The target is a Micrococcaceae lipoprotein with a Yx(FWY)xxD motif, or possibly one domain of it.

Target sequence: MKLTFSAAAALLAAGLLGLTGCGAGDNTATAPEPESVAPAPPTPSVPQTPLAPEPQGGAELKVADSDLGEIVVDSRGMTVYYFTKDVKDSGKSNCTGECIAAWPPVLTESDNPKVEGITATIGTITTPEGRKQITIDGMPIYYWVKDKAPGDTTGQGVNDVWYVVAPDGEMVRK

Starting nanobody, numbered sequentially along the chain: QVQLQESGGGLVQAGGSLRLSCAASGSNFSNAIMGWYRQAPGKQREFVAISVESLPYYAGSVKGRFTISRDNAKNTVYLQMNSLEPEDTAVYYCNVLIGREDYWGQGTQVTVSA

Computed backbone of the complex, before any changes:
């Protein structure tokens, strides 16, 4: 039983928001989600890539300094990676199946993702699920599941096939 | 509460092998990411290997020498370490990621003598 307990989470309402919940005892639920939503695995299943795509009006990809030099990051500063087994301009990702749980694709809702500071060509490919994954210089890009915060580049060099991207689209191999 | 029980560390001569084990309990681990990190004296903790579902991922410095494996029925992750070098000397930590929370073992010492 994980922490669920937030017993707390569910308390009260006086008529405002709230689902006070009351049905099941609070039928309307608040306790939110008893299911560990919280809990779970990373990709919570719904990993959502940071979809917080929301940086409205801002660029979906930009440049940040890192221990590896200047690198491409998403709007929140999260590092993106190339996979060396992808084939440039092939229109598809070779990270499929279980690979995606470790390396979620960087997705966009735009046909022309806005970028800042990046001189490489930006495009998209369609994933098997029908979503758009961003490409840089014809190569799909991904996140690493163990990066937790902006500035993390812990996917660099993993299995000798995952590398961060420089602003000109070159793979940083150090 | 999540508990991680490591074992298998010890002293070995260069070129030798060790196998580490980490048994996890106290939660549902079916979607957990399990693996190993290490910390040598005076250095920061560094990634060694993780298993995501059935796929293994390794740091470049150990790829080809170390093998991670996992027994989901026992919630146990293993690290087979072959061709050990003195630079592999470190405390090895089991790591389990569930959701966004990382859990760490207490560490087991591995010492590789020249």
């Amino acid at each position: 039983m994980k922490l669920t307990f937030s017993a707390a989470a569910a308390l009260l309402a006086a008529g405002l928001l709230g689902l006070t919940g009351c049905g099941a005892g609070d039928n309307t639920a608040t306790a939110p989600e008893p299911e560990s939503v919280a809990p779970a695995p990373p990709t919570p299943s719904v990993p959502q890539t940071p979809l917080a795509p929301e940086p409205q009006g801002g660029a979906e990809l930009k440049v940040a300094d890192s221990d590896l030099g200047e690198i491409v990051v998403d709007s929140r500063g999260m590092t993106v990676y190339y996979f060396t087994k992808d084939v440039k301009d092939s229109g598809k990702s070779n990270c499929t199946g279980e690979c995606i749980a470790a390396w979620p694709p960087v997705l966009t809702e735009s046909d022309n993702p806005k970028v800042e500071g990046i001189t490489a060509t930006i495009g998209t490919i369609t994933t098997p699920e029908g979503r758009k994954q961003i490409t840089i210089d014809g190569m799909p890009i991904y996140y690493w599941v163990k990066d937790k915060a902006p500035g993390d580049t812990t996917g660099q060099g993993v299995n000798d096939v995952w590398y961060v991207v420089a602003p000109d689209g070159e793979m940083v191999r150090k | 509460q999540v508990q991680l029980q490591e074992s298998g560390g010890g002293l070995v001569q260069a070129g030798g092998s060790l196998r580490l084990s980490c048994a996890a309990s106290g939660s549902n681990f079916s979607n957990a990411i399990m693996g190993w990190y290490r910390q040598a004296p005076g250095k920061q903790r560094e990634f060694v290997a993780i298993s995501v579902e059935s796929l293994p991922y390794y740091a470049g410095s150990v790829k080809g020498r170390f093998t991670i494996s996992r027994d989901n029925a026992k919630n146990t992750v293993y690290l087979q370490m072959n061709s050990l070098e003195p630079e592999d000397t470190a405390v090895y930590y089991c790591n389990v990621l569930i959701g966004r929370e990382d859990y760490w073992g207490q560490g087991t010492q591995v010492t590789v003598s020249a």

The structures here are modeled, so every effect on binding is a prediction, not a measurement.

What do L55Y and P56I do to the nanobody's CDR2 loop? Computed binding goes down sharply. In the starting design, our first parent, Leu55 rests against the target's Glu98, and the backbone of Pro56 hydrogen bonds to the target's Asn159. The variant has no reliable placement on the target. Larger side chains may crowd the loop, but either edit could be responsible.

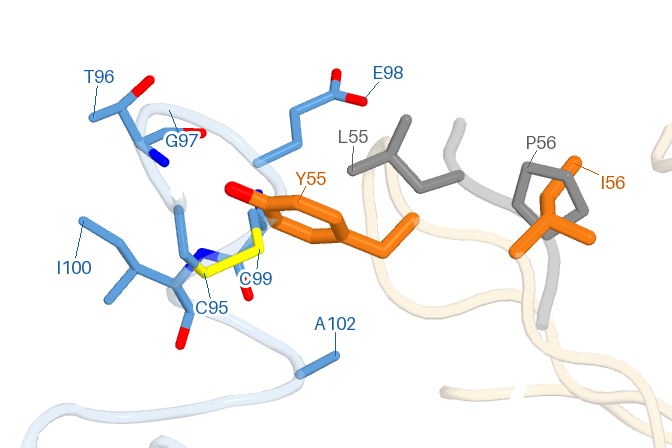
L55Y and P56I laid onto the parent's pose near target Glu98 and Cys99, with old side chains in gray, new ones in orange and target residues in blue. These views use one predicted model apiece and draw its polar contacts as dashes; the text counts only contacts that most of the models share.

How about L55A with Y57P, in the same loop? The pair is predicted to be very damaging. The parent's Tyr57 lies against a largely hydrophobic patch of the target, made of Ala102, Trp103, Trp144 and Val158. Proline lacks that broad ring and restricts the backbone, while alanine offers Glu98 less surface than leucine. Either could matter, though the modeled complex is too uncertain to tell.

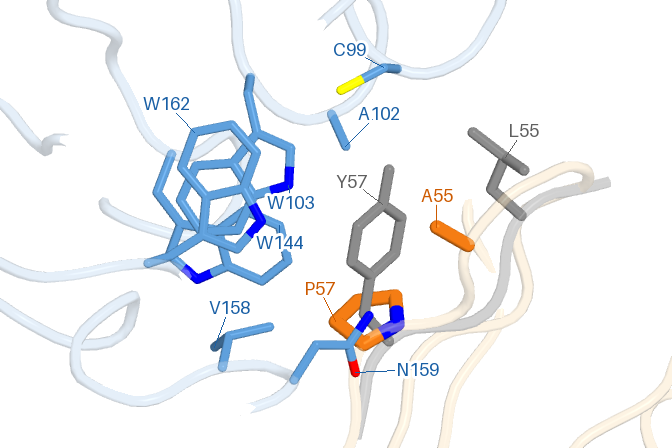
L55A and Y57P laid onto the parent's pose, with target Ala102, Trp103, Trp144 and Val158.

What happens with I50L and Y58H, also in CDR2? They bring a large predicted loss. In the parent, Ile50 sits against the target's Trp144 and Lys146, and Tyr58 hydrogen bonds through its backbone to Asn159. Leucine only moves a branch point and histidine keeps a ring, yet no dependable binding mode emerges. The old contacts offer no clear explanation.

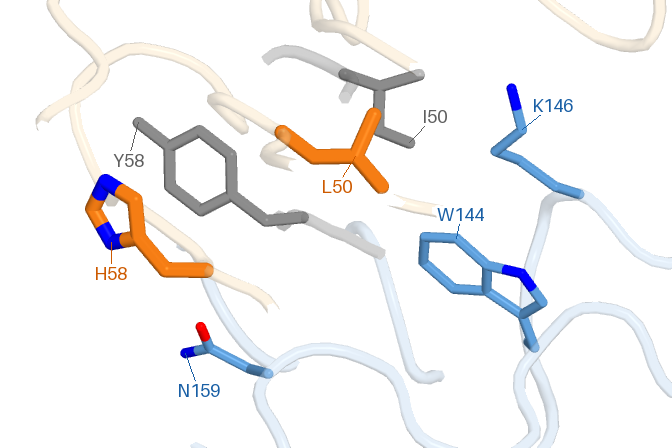
I50L and Y58H with target Trp144, Lys146 and Asn159.

Over in CDR3, what comes of L97I and G99S? Computed binding falls steeply, and the nanobody's position becomes uncertain. The parent's Leu97 only brushes the target's Val145, Lys146 and Lys148, and its Gly99 has no lasting contact. Since little direct contact is at stake, the cause may be loop shape: both new residues allow fewer backbone conformations.

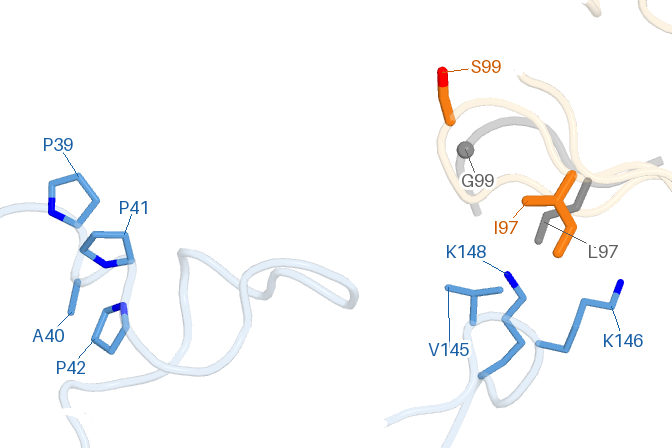
L97I and G99S with target Val145, Lys146 and Lys148.

What is the effect of E53K in CDR2 together with R100N in CDR3? The result is a large predicted gain. The nanobody's Glu53 sat against the target's Glu98, putting negative charges side by side. Lys53 still lies against Glu98 and also reaches Ala101, although no salt bridge appears. Meanwhile, Arg100 grazed the target's positive Lys148, and Asn100 has no regular contact.

Each edit thus removes a like-charge neighbor, a plausible source of the gain, though their shares can't be separated. Both are carried into the new parent.

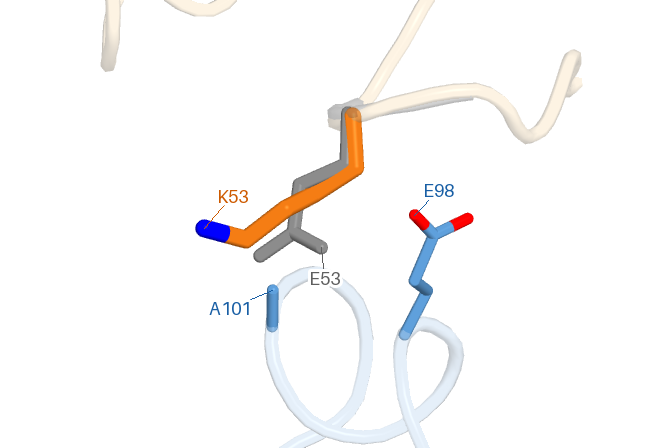
E53K with target Glu98 and Ala101.

How does this parent respond to Y58L in CDR2 and N95V in CDR3? Computed binding goes far down, leaving no trustworthy model of the complex. The nanobody's Asn95 hydrogen bonds to the target's Lys146, which a valine side chain cannot do. Leucine could in principle keep the backbone bonds from position 58 to Asn159, but it gives up the ring. Either edit may contribute.

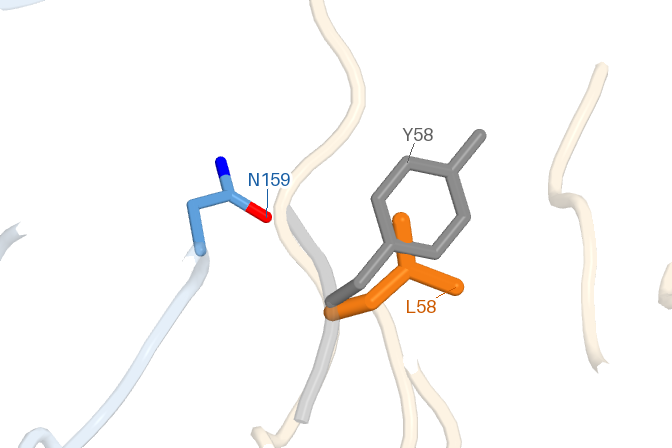
Y58L with target Asn159.

What if CDR2 takes V52F and Y58Q? This design is predicted to be strongly damaging to binding, and it finds no convincing orientation. The parent's Val52 nestles against the target's helical Ala101 and Ala102, where phenylalanine may be an awkward fit. But Tyr58, beside Asn159, changes too, so the loss can't be pinned on size at position 52.

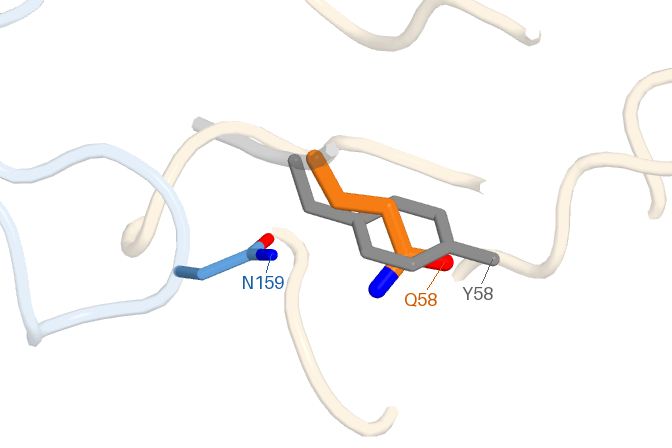
Y58Q laid onto the parent's pose, beside target Asn159.

Where do P56G in CDR2 and L97Q in CDR3 lead? Computed binding goes up. Leu97 only skimmed the target's Lys146 and Lys148, whereas Gln97 hydrogen bonds to both. An amide oxygen is a natural partner for lysine's charged tip, which leucine cannot satisfy. Gly56 keeps the backbone bond that proline made to Asn159, and the nanobody shifts its seat.

The new bonds are the likeliest explanation, although glycine's flexibility could also help. Both edits join the parent.

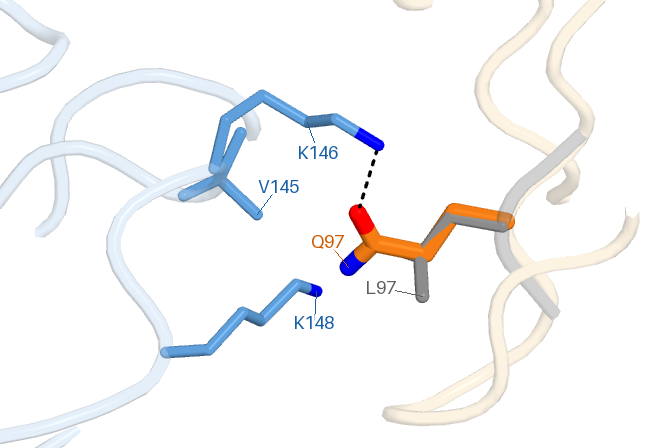
L97Q with target Val145, Lys146 and Lys148, the old binder laid onto the new pose.

What does Y58P do by itself? It causes a large predicted loss. Pro58 retains a backbone-to-backbone bond with the target's Asn159 and leans against it, but Tyr58's other bond to that residue is gone. The nanobody moves, and its Gly56 also loses its bond to Asn159. New bonds from its Gly60 and Lys63, to the backbone of target Gly157 and Asn159 respectively, evidently don't compensate. Proline has no backbone NH to donate, which may unsettle this stretch.

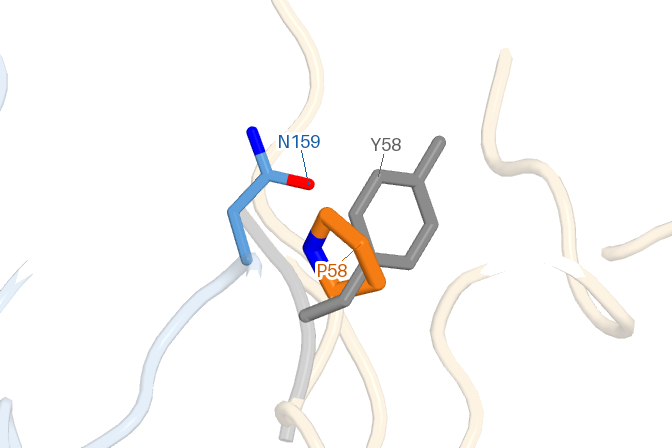
Y58P beside target Asn159, the old binder laid onto the new pose.

And S54G paired with Y58Q? Computed binding goes down. The nanobody's Ser54 hydrogen bonds to the target's Glu98 through both backbone and side chain, while Gly54 makes no persistent contact. As the pose adjusts, Lys53 also slips off Ala101. Gln58 preserves the backbone bonds to Asn159, so the loosened hold near Glu98 is the visible cost, but losing the tyrosine may count as well.

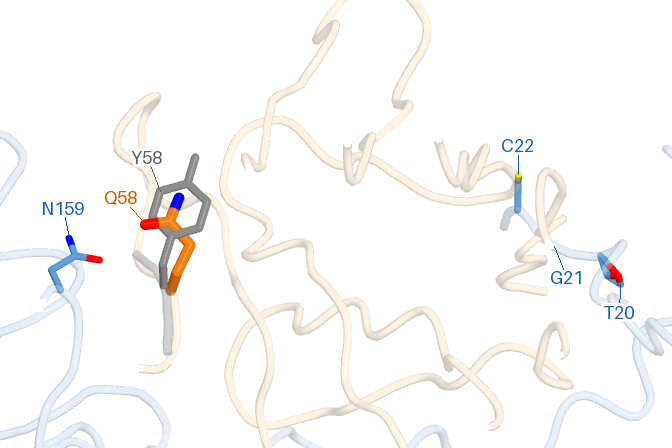
Y58Q with target Asn159 and the Thr20 to Cys22 stretch.

What about Y103R, at the end of the nanobody's CDR3? It is predicted to be tolerated, with binding about level. The pose moves, but neither Tyr103 nor Arg103 touches the target consistently, which probably explains why such different side chains fare alike. The parent keeps its tyrosine.

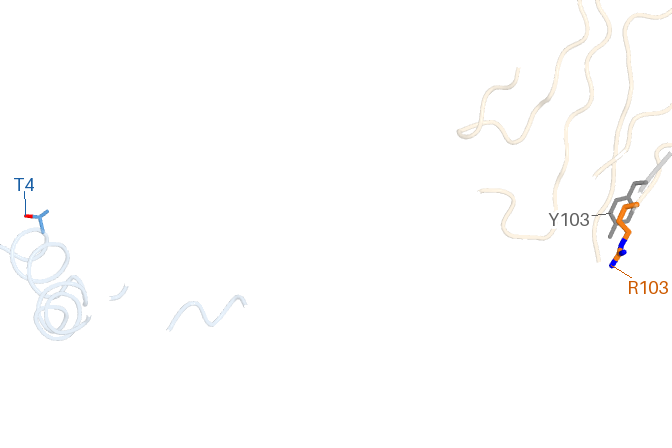
Y103R with target Thr4.

How do I50V and Y57G fare in CDR2? Together they give a heavy predicted loss. Val50 still meets the target's Trp144 and Lys146, as isoleucine did, in a shifted pose. Gly57, however, leaves Ala102, Trp103 and Trp144 behind and only grazes Val158 and Asn159. Uncovering that hydrophobic patch is the more likely cause, though the shorter side chain at 50 may add to it.

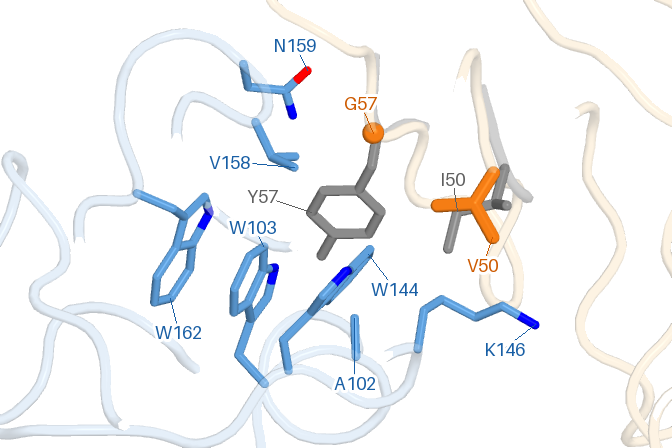
I50V and Y57G with target Ala102, Trp103, Trp144, Lys146 and Val158.

What follows from combining V52Y and Y57F? Computed binding is essentially unchanged. Tyr52 takes over valine's contacts with the target's Ala101 and Ala102, and Phe57 covers the same patch as Tyr57. The nanobody resettles, bringing its Ile33 in CDR1 against Lys146. A ring can therefore be accommodated at 52, but a flat result could mean either neutral edits or opposing ones. The parent stays as it is.

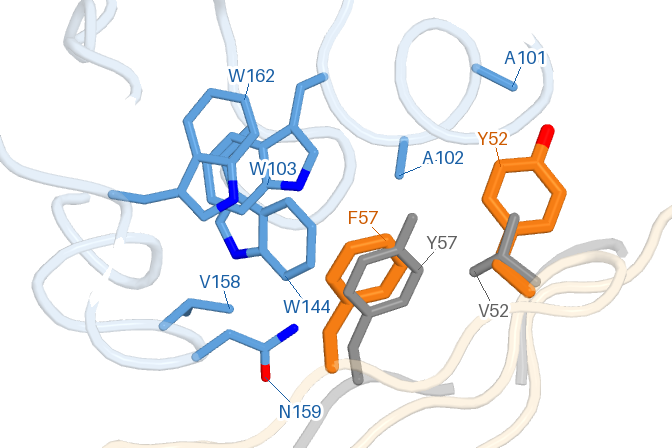
V52Y and Y57F with target Ala101, Ala102, Trp103, Trp144 and Val158.

What happens when Y58G removes that side chain entirely? The edit is predicted to be damaging. Gly58 makes the same backbone bonds to the target's Asn159 as Tyr58, so those contacts don't explain the loss. The nanobody does adopt a different pose, suggesting that tyrosine helps hold this segment in place. That would fit the predicted losses in every design that replaces it.

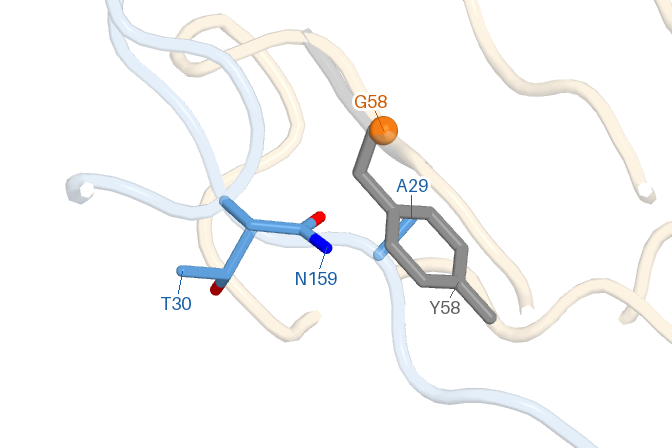
Y58G with target Ala29, Thr30 and Asn159, the old binder laid onto the new pose.

How does Y57F do alone? It is predicted to be advantageous, and it becomes part of the parent. Like tyrosine, Phe57 lies against the target's Ala102, Trp103, Trp144 and Val158. The pose shifts and the nanobody's Lys53 lets go of Ala101, so added contacts aren't the explanation. More likely, a ring without a polar hydroxyl better suits this greasy surface.

The same edit brought no predicted gain alongside V52Y on the same parent, which suggests that Tyr52 cancels the benefit.

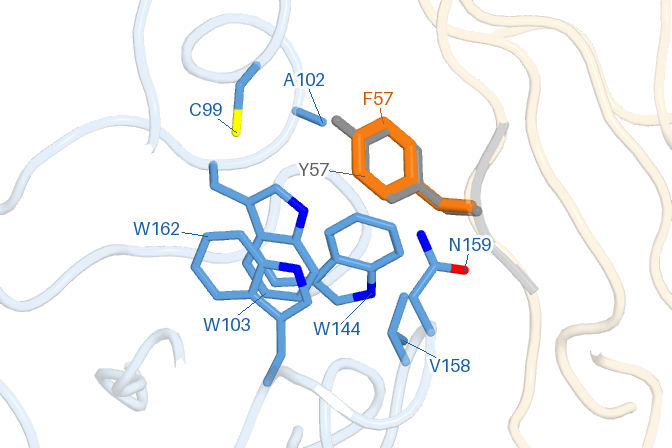
Y57F with target Ala102, Trp103, Trp144 and Val158.

With Phe57 in place, what do V52F and Q97N do? Computed binding drops a long way. Asparagine has glutamine's amide on a side chain one carbon shorter, and Asn97 merely brushes the target's Lys146 and Lys148, where Gln97 hydrogen bonded to both. Phe52 keeps the contacts with Ala101 and Ala102 as the nanobody repositions. Lost reach at 97 is the clearest change, but bulk at 52 may share the blame.

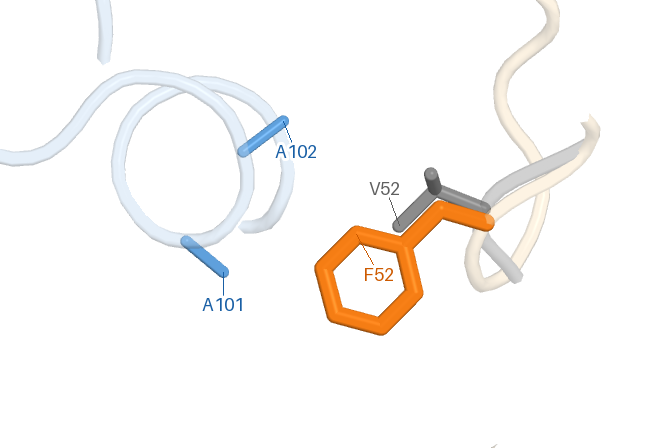
V52F with target Ala101 and Ala102, the old binder laid onto the new pose.

What does the polar edit F57N do at the hydrophobic patch? The predicted loss is large. Asn57 gains a hydrogen bond to the target's Trp103 and still touches Trp144 and Val158, but it gives up the ring's packing against Ala102 and Trp103. Apparently a new polar bond is a poor trade for broad nonpolar coverage here.

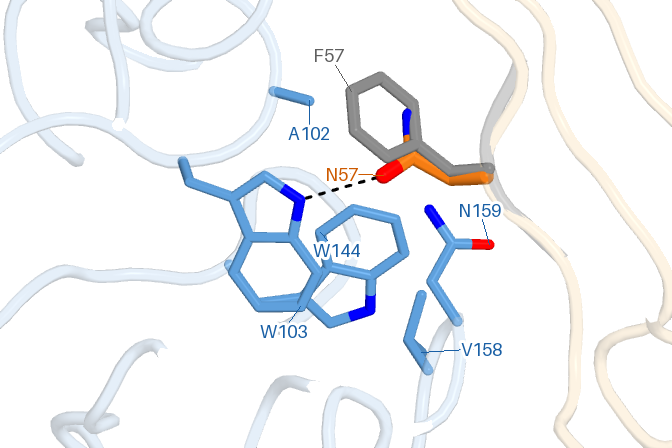
F57N with target Ala102, Trp103, Trp144 and Val158, the old binder laid onto the new pose.

The best design overall carries E53K, P56G, Y57F, L97Q and R100N. Its computed binding is far above that of the starting nanobody, and its interface is modeled with confidence.

Final sequence: QVQLQESGGGLVQAGGSLRLSCAASGSNFSNAIMGWYRQAPGKQREFVAISVKSLGFYAGSVKGRFTISRDNAKNTVYLQMNSLEPEDTAVYYCNVQIGNEDYWGQGTQVTVSA

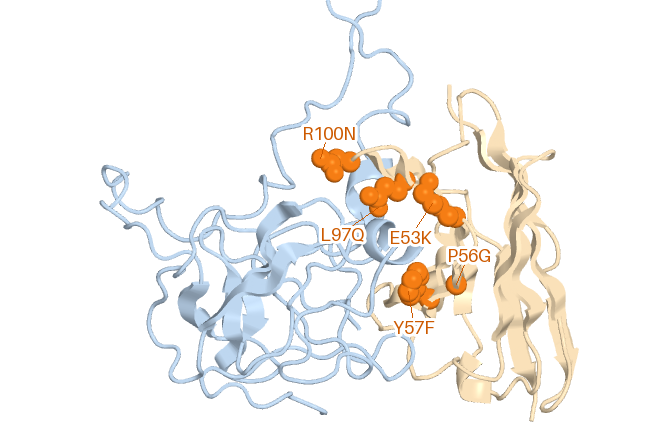
The whole final complex, with the target in pale blue, the nanobody in pale orange and the side chains that differ from the start as orange spheres.

So what does this target want? The predictions favor an aromatic ring at nanobody position 57, covering the target's Ala102, Trp103, Trp144 and Val158. Phenylalanine does best among the residues tried, ahead of tyrosine. The nanobody's Ile33, Phe47, Ile50 and compact Val52 extend the nonpolar contact around it.

At the charged edges, they favor complementary or neutral polar partners. The target's Glu98 is met by Lys53, hydrogen-bonding Ser54 and Leu55. Its Lys146 takes hydrogen bonds from Asn95 and Gln97 and a salt bridge from Asp102, with the last two also engaging Lys148. Framework Tyr37 rests against Lys146, and framework Lys63 pairs with the target's Asp160. Along the target's Asn159, they favor backbone bonds from Gly56 and Tyr58, with the tyrosine left in place.

The predictions argue against small or polar residues at 57 and against replacing Tyr58, especially with proline. On the weaker evidence of paired edits, they also discourage like charges beside the target's Glu98 or Lys148, rings at 52, and side chains at 54, 95 or 97 that cannot reach or hydrogen bond to their partners.